A phenylalanine set in a helix, among aliphatic side chains and asparagines, is the most distinctive residue of this site. It belongs to our target, a DUF86 domain-containing protein from Methanoregula, and the binder is a nanobody. Every structure and outcome here is a prediction, with no measurement behind it.

Target sequence: MHRTTLQFLDDILESIANIEEDTSGITFEDFSKDRRRRDAVIRNFQVIGEAIKNLPMDLKERYPGTDWKKIAGFRDVLTHVYFGIKYSILWDNATNNLPDLKRAIAKILKEETRRERSPAK

Starting nanobody: EVQLVESGGGVVQPGRSLRLSCAASGFTISSYHMHWVRQAPGKGLEWIGNINSKGNIYYNPSLKSLVTISRDDSTNTLYLQMNSLRAEDTAIYYCARVITFFTGEIYWGKGTLVTVSS

Computed backbone of the complex, before any changes:
Amino acid sequence: MHRTTLQFLDDILESIANIEEDTSGITFEDFSKDRRRRDAVIRNFQVIGEAIKNLPMDLKERYPGTDWKKIAGFRDVLTHVYFGIKYSILWDNATNNLPDLKRAIAKILKEETRRERSPAK
Amino acid sequence: EVQLVESGGGVVQPGRSLRLSCAASGFTISSYHMHWVRQAPGKGLEWIGNINSKGNIYYNPSLKSLVTISRDDSTNTLYLQMNSLRAEDTAIYYCARVITFFTGEIYWGKGTLVTVSS
Repeated sequence: MHRTTLQFLDDILESIANIEEDTSGITFEDFSKDRRRRDAVIRNFQVIGEAIKNLPMDLKERYPGTDWKKIAGFRDVLTHVYFGIKYSILWDNATNNLPDLKRAIAKILKEETRRERSPAK
Repeated sequence: EVQLVESGGGVVQPGRSLRLSCAASGFTISSYHMHWVRQAPGKGLEWIGNINSKGNIYYNPSLKSLVTISRDDSTNTLYLQMNSLRAEDTAIYYCARVITFFTGEIYWGKGTLVTVSS
């Protein structure tokens, strides 16, 4: 199952790249008016949250500096939030919080790939 | 005990300015996303804007030129400055704390009424 774990980490990075593409070079006002762009960003956050849910617990225990509980909540981005509140928080996560997540997942992917390639017991 | 208490509402003449306050207790206001929302008589909720934990401020584009949101961390208080008030700004104004976007939990204040009337 370690290969499946590396695939989930890579899927998270791909979804982050998609969000970066959809939020780059525009303002919050542009984002708030563009339903197709908002829907794409929401979908990619949900993909991230689902991938986090599928990561094994022992991996999460190895990297306690990452707030796995918070990130797993990305699955639920669509529930119980008024539209203006939702879009301002979505934008904030995409532009201000996602870079930290990207760095953390990239480091985890590198370290877990190295662990798989180590022949030592 | 989380509490949000809005104040500064009342009757005000058109063209005047008004500053609303939201005093927070039971939590540190700078650790959360704090929002202003209003509800005019017979209408739905209208989001005004927010300030997040990093100090970034986002406004409803239709209200952006009319309002200013600020936060005083030393008094744990959120503010809404409103300028050039008109009759259509008559509403109950609420502050709200959002715990996380992704769980949908919102903690609402009790609201303060602003009536813009000549």

Numbering runs sequentially along each chain, without an antibody scheme. In the starting model, the binder's framework meets target Phe28, Glu29, Tyr82 and Ile85, CDR2 meets Asp92 and Asn96, and CDR3 reaches Ile89 and that helical phenylalanine, Phe74. Each step is made on, and compared with, the best design so far, called the reference.

## Step 1: position 35

We change CDR1 histidine 35, which rests on target Ile85, to arginine. Computed binding goes down sharply, and histidine stays. No reliable complex is predicted, plausibly because a long, charged side chain fits poorly against a hydrophobic one.

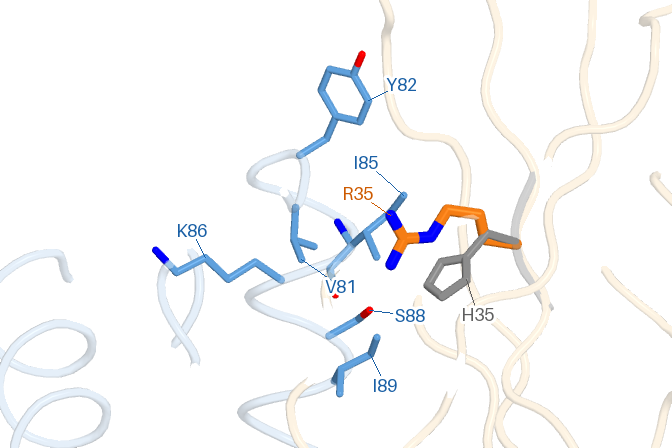
Histidine 35 (gray, old) to arginine (orange, new), overlaid on the reference pose near target Ile85 and Ser88 (blue). Only one of the repeated predictions is pictured each time, with dashes for its possible hydrogen bonds; the description keeps to bonds found in a majority of the models.

## Step 2: positions 52 and 104

Two substitutions come together: CDR2 asparagine 52 to tyrosine and CDR3 glycine 104 to serine. The asparagine hydrogen-bonds to target Asp92, and the glycine grazes target Val81. The pair ranks lower and is dropped. Tyr52 lies against Asp92 without the hydrogen bond, while Ser104 reaches target Val77. The lost bond may matter, but the two effects cannot be separated.

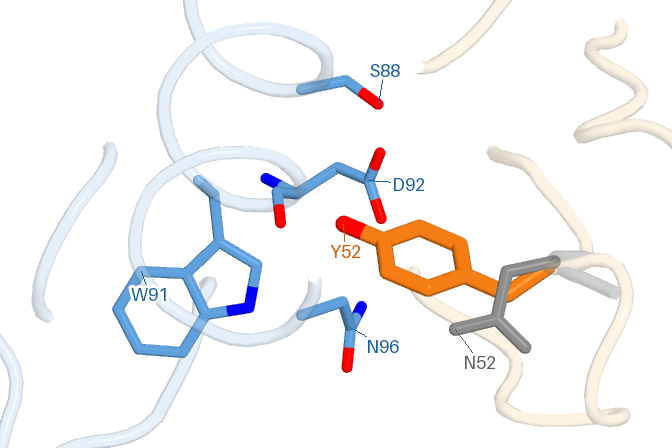
Asparagine 52 to tyrosine near target Trp91 and Asp92, with the old binder overlaid on the new pose.

## Step 3: position 101

CDR3 phenylalanine 101, in contact with target Ile89, goes to isoleucine. This is expected to reduce affinity, so the reference stands. The variant cannot be placed with confidence; perhaps the loop needs the broad ring or accommodates a β-branched residue poorly here.

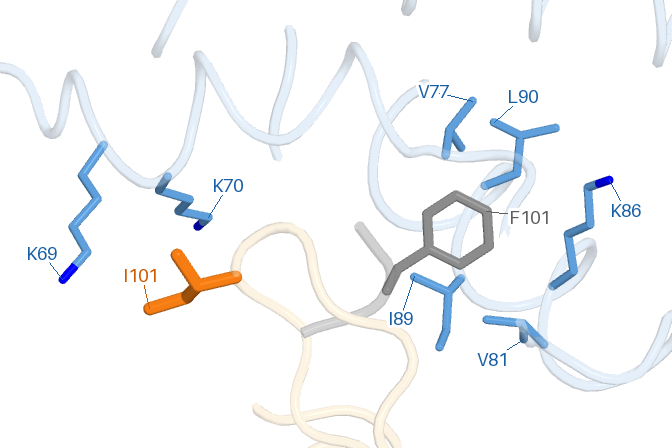
Phenylalanine 101 to isoleucine, overlaid on the reference pose near target Val77 and Ile89.

## Step 4: position 104

Next comes glycine 104 to isoleucine, where the binder only brushes target Val81. Computed binding goes up, and this becomes the reference. Ile104 lies against target Val77, Val81 and Ile89, probably covering a hydrophobic patch that glycine leaves bare. Binder Thr100 also replaces binder Val98 against Ile89.

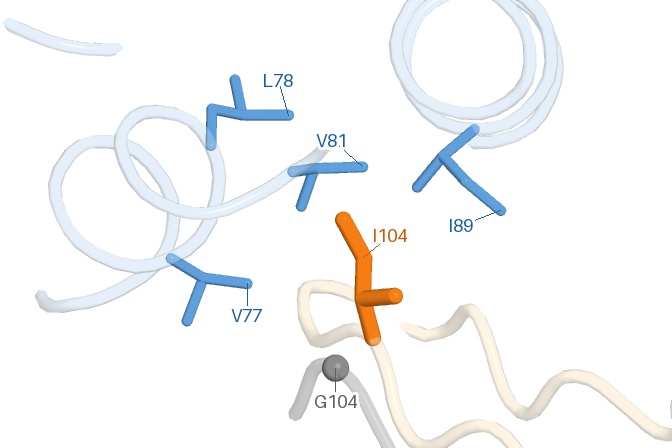
Glycine 104 to isoleucine among target Val77, Leu78, Val81 and Ile89, with the old binder overlaid on the new pose.

## Step 5: positions 50 and 102

We combine CDR2 asparagine 50 to aspartate with CDR3 phenylalanine 102 to tyrosine. Asn50 scarcely meets target Ser88. In the current reference, Phe102 occupies a pocket of target Phe45, Lys70, Ile71, Phe74, Asn93 and Asn97, with a backbone hydrogen bond to Asn93. The variant ranks lower, and neither substitution is kept.

Asp50 hydrogen-bonds to Ser88, but the pose shifts and Tyr102 lies outside the pocket, on target Lys69. Binder Thr100 loses its hydrogen bonds to target Asp92 and Asn93, while CDR2 gains others. Leaving the pocket may be the cost, though neither substitution can take the blame alone.

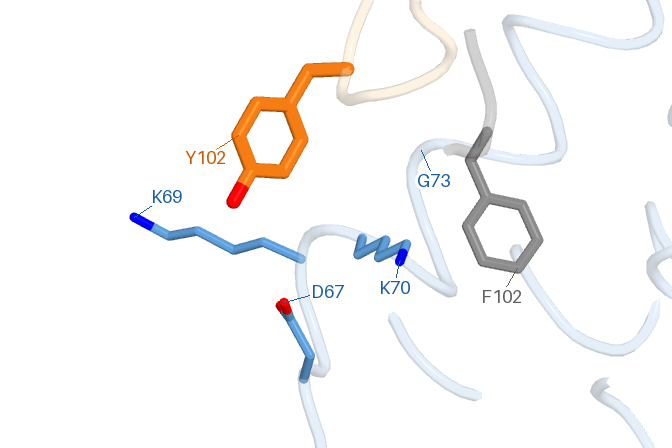
Phenylalanine 102 to tyrosine near target Lys69 and Lys70, with the old binder overlaid on the new pose.

## Step 6: position 54

CDR2 lysine 54, now only skimming target Asn96, goes to arginine. Computed binding is essentially unchanged, and lysine remains. Arg54 rests on Asn96 and forms a salt bridge with target Asp92. The cost of desolvating the charges may cancel their attraction.

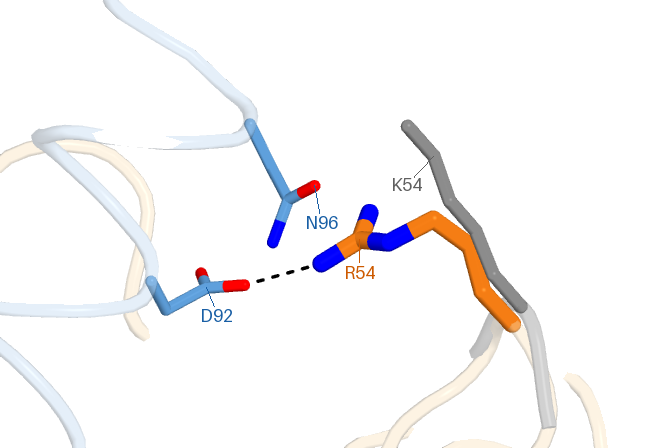
Lysine 54 to arginine beside target Asp92 and Asn96.

## Step 7: positions 54 and 100

Here lysine 54 to tyrosine accompanies CDR3 threonine 100 to serine. The lysine grazes target Asn96; the threonine touches target Ile89, hydrogen-bonds to Asp92 and has a backbone hydrogen bond to Asn93. Together they are expected to enhance affinity, and both enter the reference. Tyr54 lies on Asn96, while Ser100 keeps the threonine's contacts except the Asp92 bond. The ring's added surface could explain the gain, but neither substitution is tested alone.

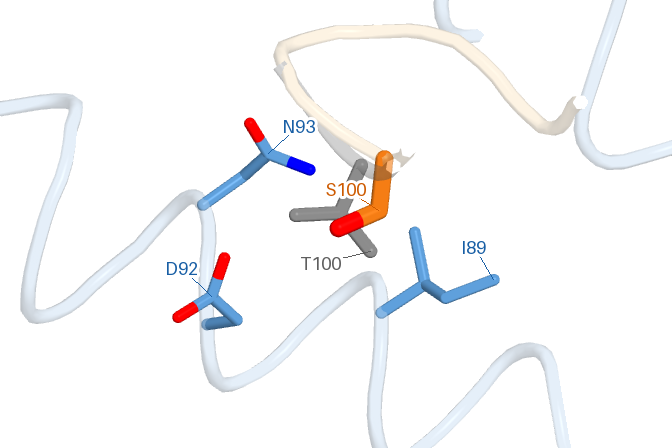
Threonine 100 to serine beside target Ile89, Asp92 and Asn93.

## Step 8: position 103

CDR3 threonine 103 goes to glycine, removing a side chain in light contact with target Lys70, Phe74, Val77 and Ile89. The design ranks far lower, so threonine stays. Gly103 brushes only Lys70, and the binder even gains contacts elsewhere. Contacts do not explain so large a drop; glycine may make the loop too flexible.

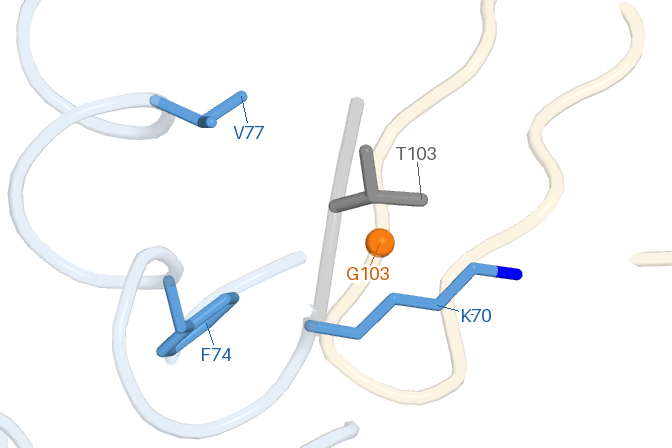
Threonine 103 to glycine near target Lys70, Phe74 and Val77.

## Step 9: position 102

Now we take phenylalanine 102 to tyrosine alone. The old ring fills the target pocket around Phe74, here reaching Leu98 as well. Computed binding goes down steeply, and the reference is retained. Tyr102 keeps the backbone hydrogen bond and most neighbors but loses target Phe45 and Leu98. This hydrophobic end of the pocket probably cannot accommodate a hydroxyl.

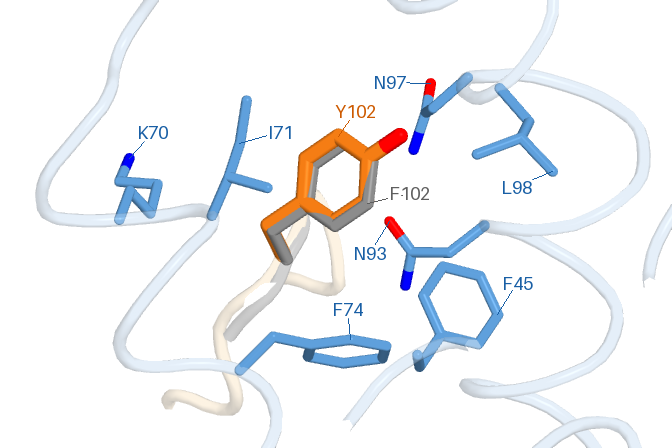
Phenylalanine 102 to tyrosine among target Phe45, Ile71, Phe74 and Leu98.

## Step 10: position 104

Binder isoleucine 104, touching target Val77, Leu78, Val81 and Ile89, goes to tyrosine. The variant ranks lower and is set aside. Tyr104 trades Val77 and Leu78 for target Ile85, suggesting that a long, flat ring matches this patch less well than a compact branch.

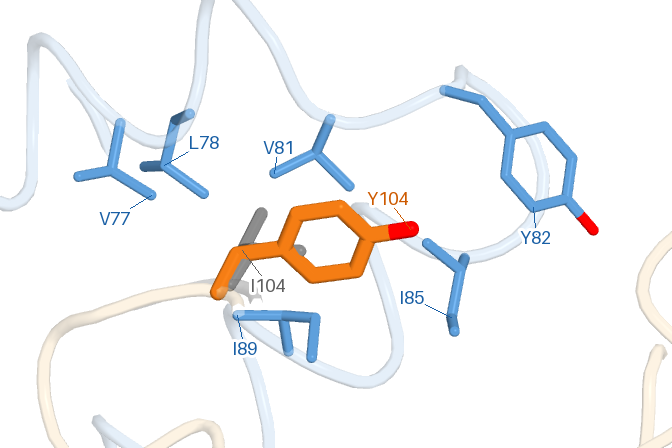
Isoleucine 104 to tyrosine near target Val77, Val81, Ile85 and Ile89.

## Step 11: positions 101 and 102

We pair phenylalanine 101 to aspartate with phenylalanine 102 to glutamine. The first ring now rests on target Asn97, and the second fills the pocket. The pair is expected to reduce affinity greatly and is discarded. No dependable pose emerges. Polar groups presumably replace the rings' packing poorly, though each one's share is unknown.

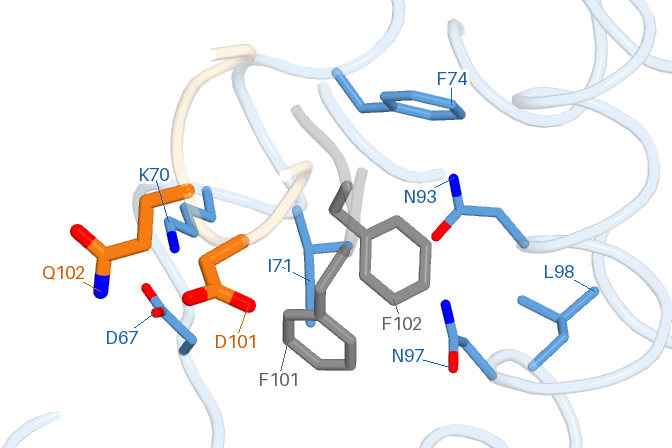
Phenylalanine 101 to aspartate and phenylalanine 102 to glutamine, overlaid on the reference pose near target Phe74 and Asn97.

## Step 12: position 102

Phenylalanine 102 to leucine exchanges the ring between target Phe45, Ile71 and Phe74 for an aliphatic group. It ranks far lower, leaving the reference in place. The binder's placement becomes uncertain. Hydrophobicity alone seems insufficient, and the pocket likely needs the ring's reach and flat shape.

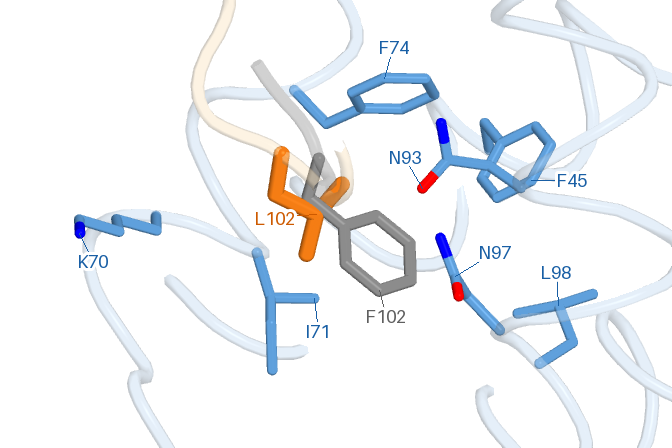
Phenylalanine 102 to leucine with target Phe45, Ile71, Phe74 and Leu98.

## Step 13: position 101

Binder phenylalanine 101, lying on target Asn97, goes to proline. Computed binding goes down a long way, and phenylalanine is kept. Pro101 still touches Asn97, but binder Ser100 loses target Ile89 and its backbone bond to Asn93, and binder Phe102 loses target Lys70. Proline's constrained backbone probably displaces its neighbors.

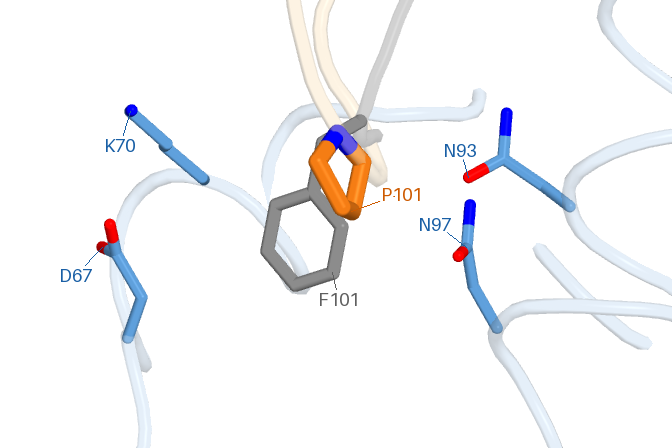
Phenylalanine 101 to proline near target Lys70, Asn93 and Asn97.

## Step 14: position 58

In CDR2 we change tyrosine 58, which contacts target Phe28 and Trp91, to leucine. The design ranks far higher and becomes the reference. Leu58 keeps only Phe28, while binder Ile104 gains target Lys86. These contacts do not readily explain the size of the gain; a smaller side chain may let the nanobody settle better.

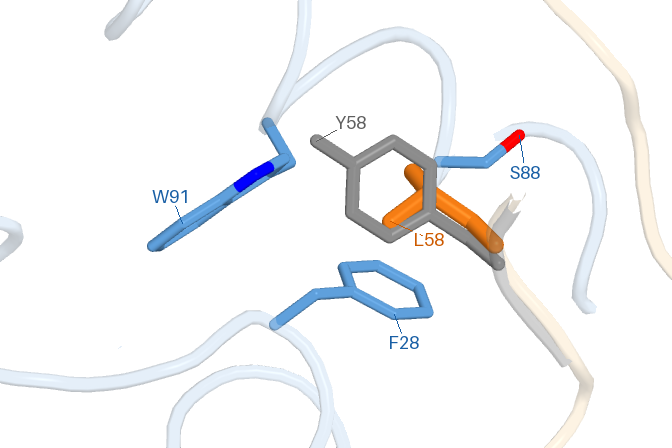
Tyrosine 58 to leucine near target Phe28, Ser88 and Trp91.

## Step 15: positions 101 and 102

This step joins phenylalanine 101 to aspartate with phenylalanine 102 to valine, replacing the rings on target Asn97 and in the pocket. Computed binding goes down heavily, and neither is carried forward. There is no trustworthy pose. Valine is probably too short for the pocket, although the aspartate may also contribute.

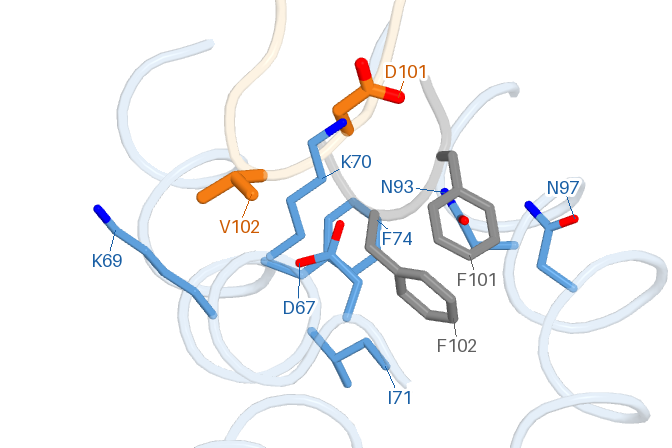
Phenylalanine 101 to aspartate and phenylalanine 102 to valine, overlaid on the reference pose near target Phe74 and Asn97.

## Step 16: position 104

Isoleucine 104 to leucine moves the branch of a side chain touching target Val77, Val81, Lys86 and Ile89. The substitution is expected to reduce affinity, so isoleucine stays. Leu104 holds only Val81 and Ile89, and binder Pro61 loses target Lys33. Since the two residues are isomers, shape is the likely cause.

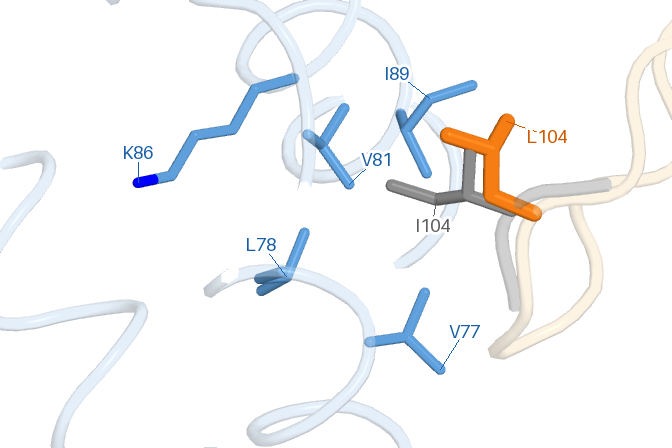
Isoleucine 104 to leucine among target Val77, Val81, Lys86 and Ile89.

## Step 17: position 104

Against those same target residues, we try isoleucine 104 to methionine. It ranks far lower, and the reference holds. Met104 also keeps only Val81 and Ile89. Binder Ser100 gains a hydrogen bond to target Asp92, but framework Val37, Trp47 and Trp108 all lose target Phe83. The longer, flexible chain may disturb how the whole nanobody sits.

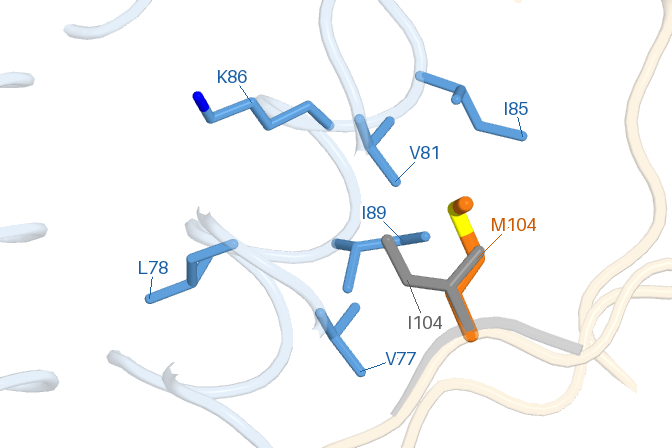
Isoleucine 104 to methionine among target Val77, Val81, Lys86 and Ile89.

## What this target wants

The best design is the reference from step 14, which ranks far higher than the start. It carries lysine 54 to tyrosine, tyrosine 58 to leucine, threonine 100 to serine and glycine 104 to isoleucine.

Final nanobody: EVQLVESGGGVVQPGRSLRLSCAASGFTISSYHMHWVRQAPGKGLEWIGNINSYGNILYNPSLKSLVTISRDDSTNTLYLQMNSLRAEDTAIYYCARVISFFTIEIYWGKGTLVTVSS

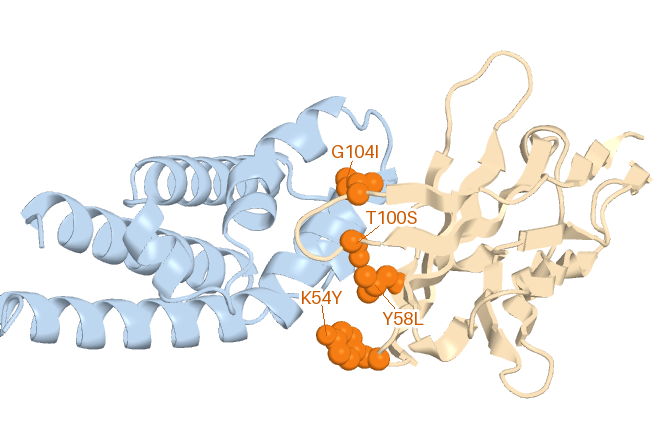
The final complex, with the target pale blue, the binder pale orange and side chains that differ from the start as orange spheres.

The predictions favor two hydrophobic anchors in CDR3: phenylalanine at 102, in the pocket lined by target Phe45, Ile71, Phe74 and Leu98, and β-branched isoleucine at 104, on target Val77, Val81 and Ile89. Around them, they favor keeping binder Phe101 and Thr103, and the backbone hydrogen bonds from positions 100 and 102 to target Asn93.

In CDR2, the models prefer leucine at 58 against target Phe28, and tyrosine at 54 on target Asn96, tested only alongside serine at 100. The framework completes the confidently modelled interface: binder Val37, Leu45, Trp47 and Trp108 gather around target Phe83, and binder Lys64 forms a salt bridge with target Glu29.

The predictions argue against arginine at binder position 35, a hydroxylated or smaller side chain at 102, and tyrosine, leucine or methionine in place of Ile104. They also disfavor proline at 101 and glycine at 103, which probably upset the loop that presents both anchors.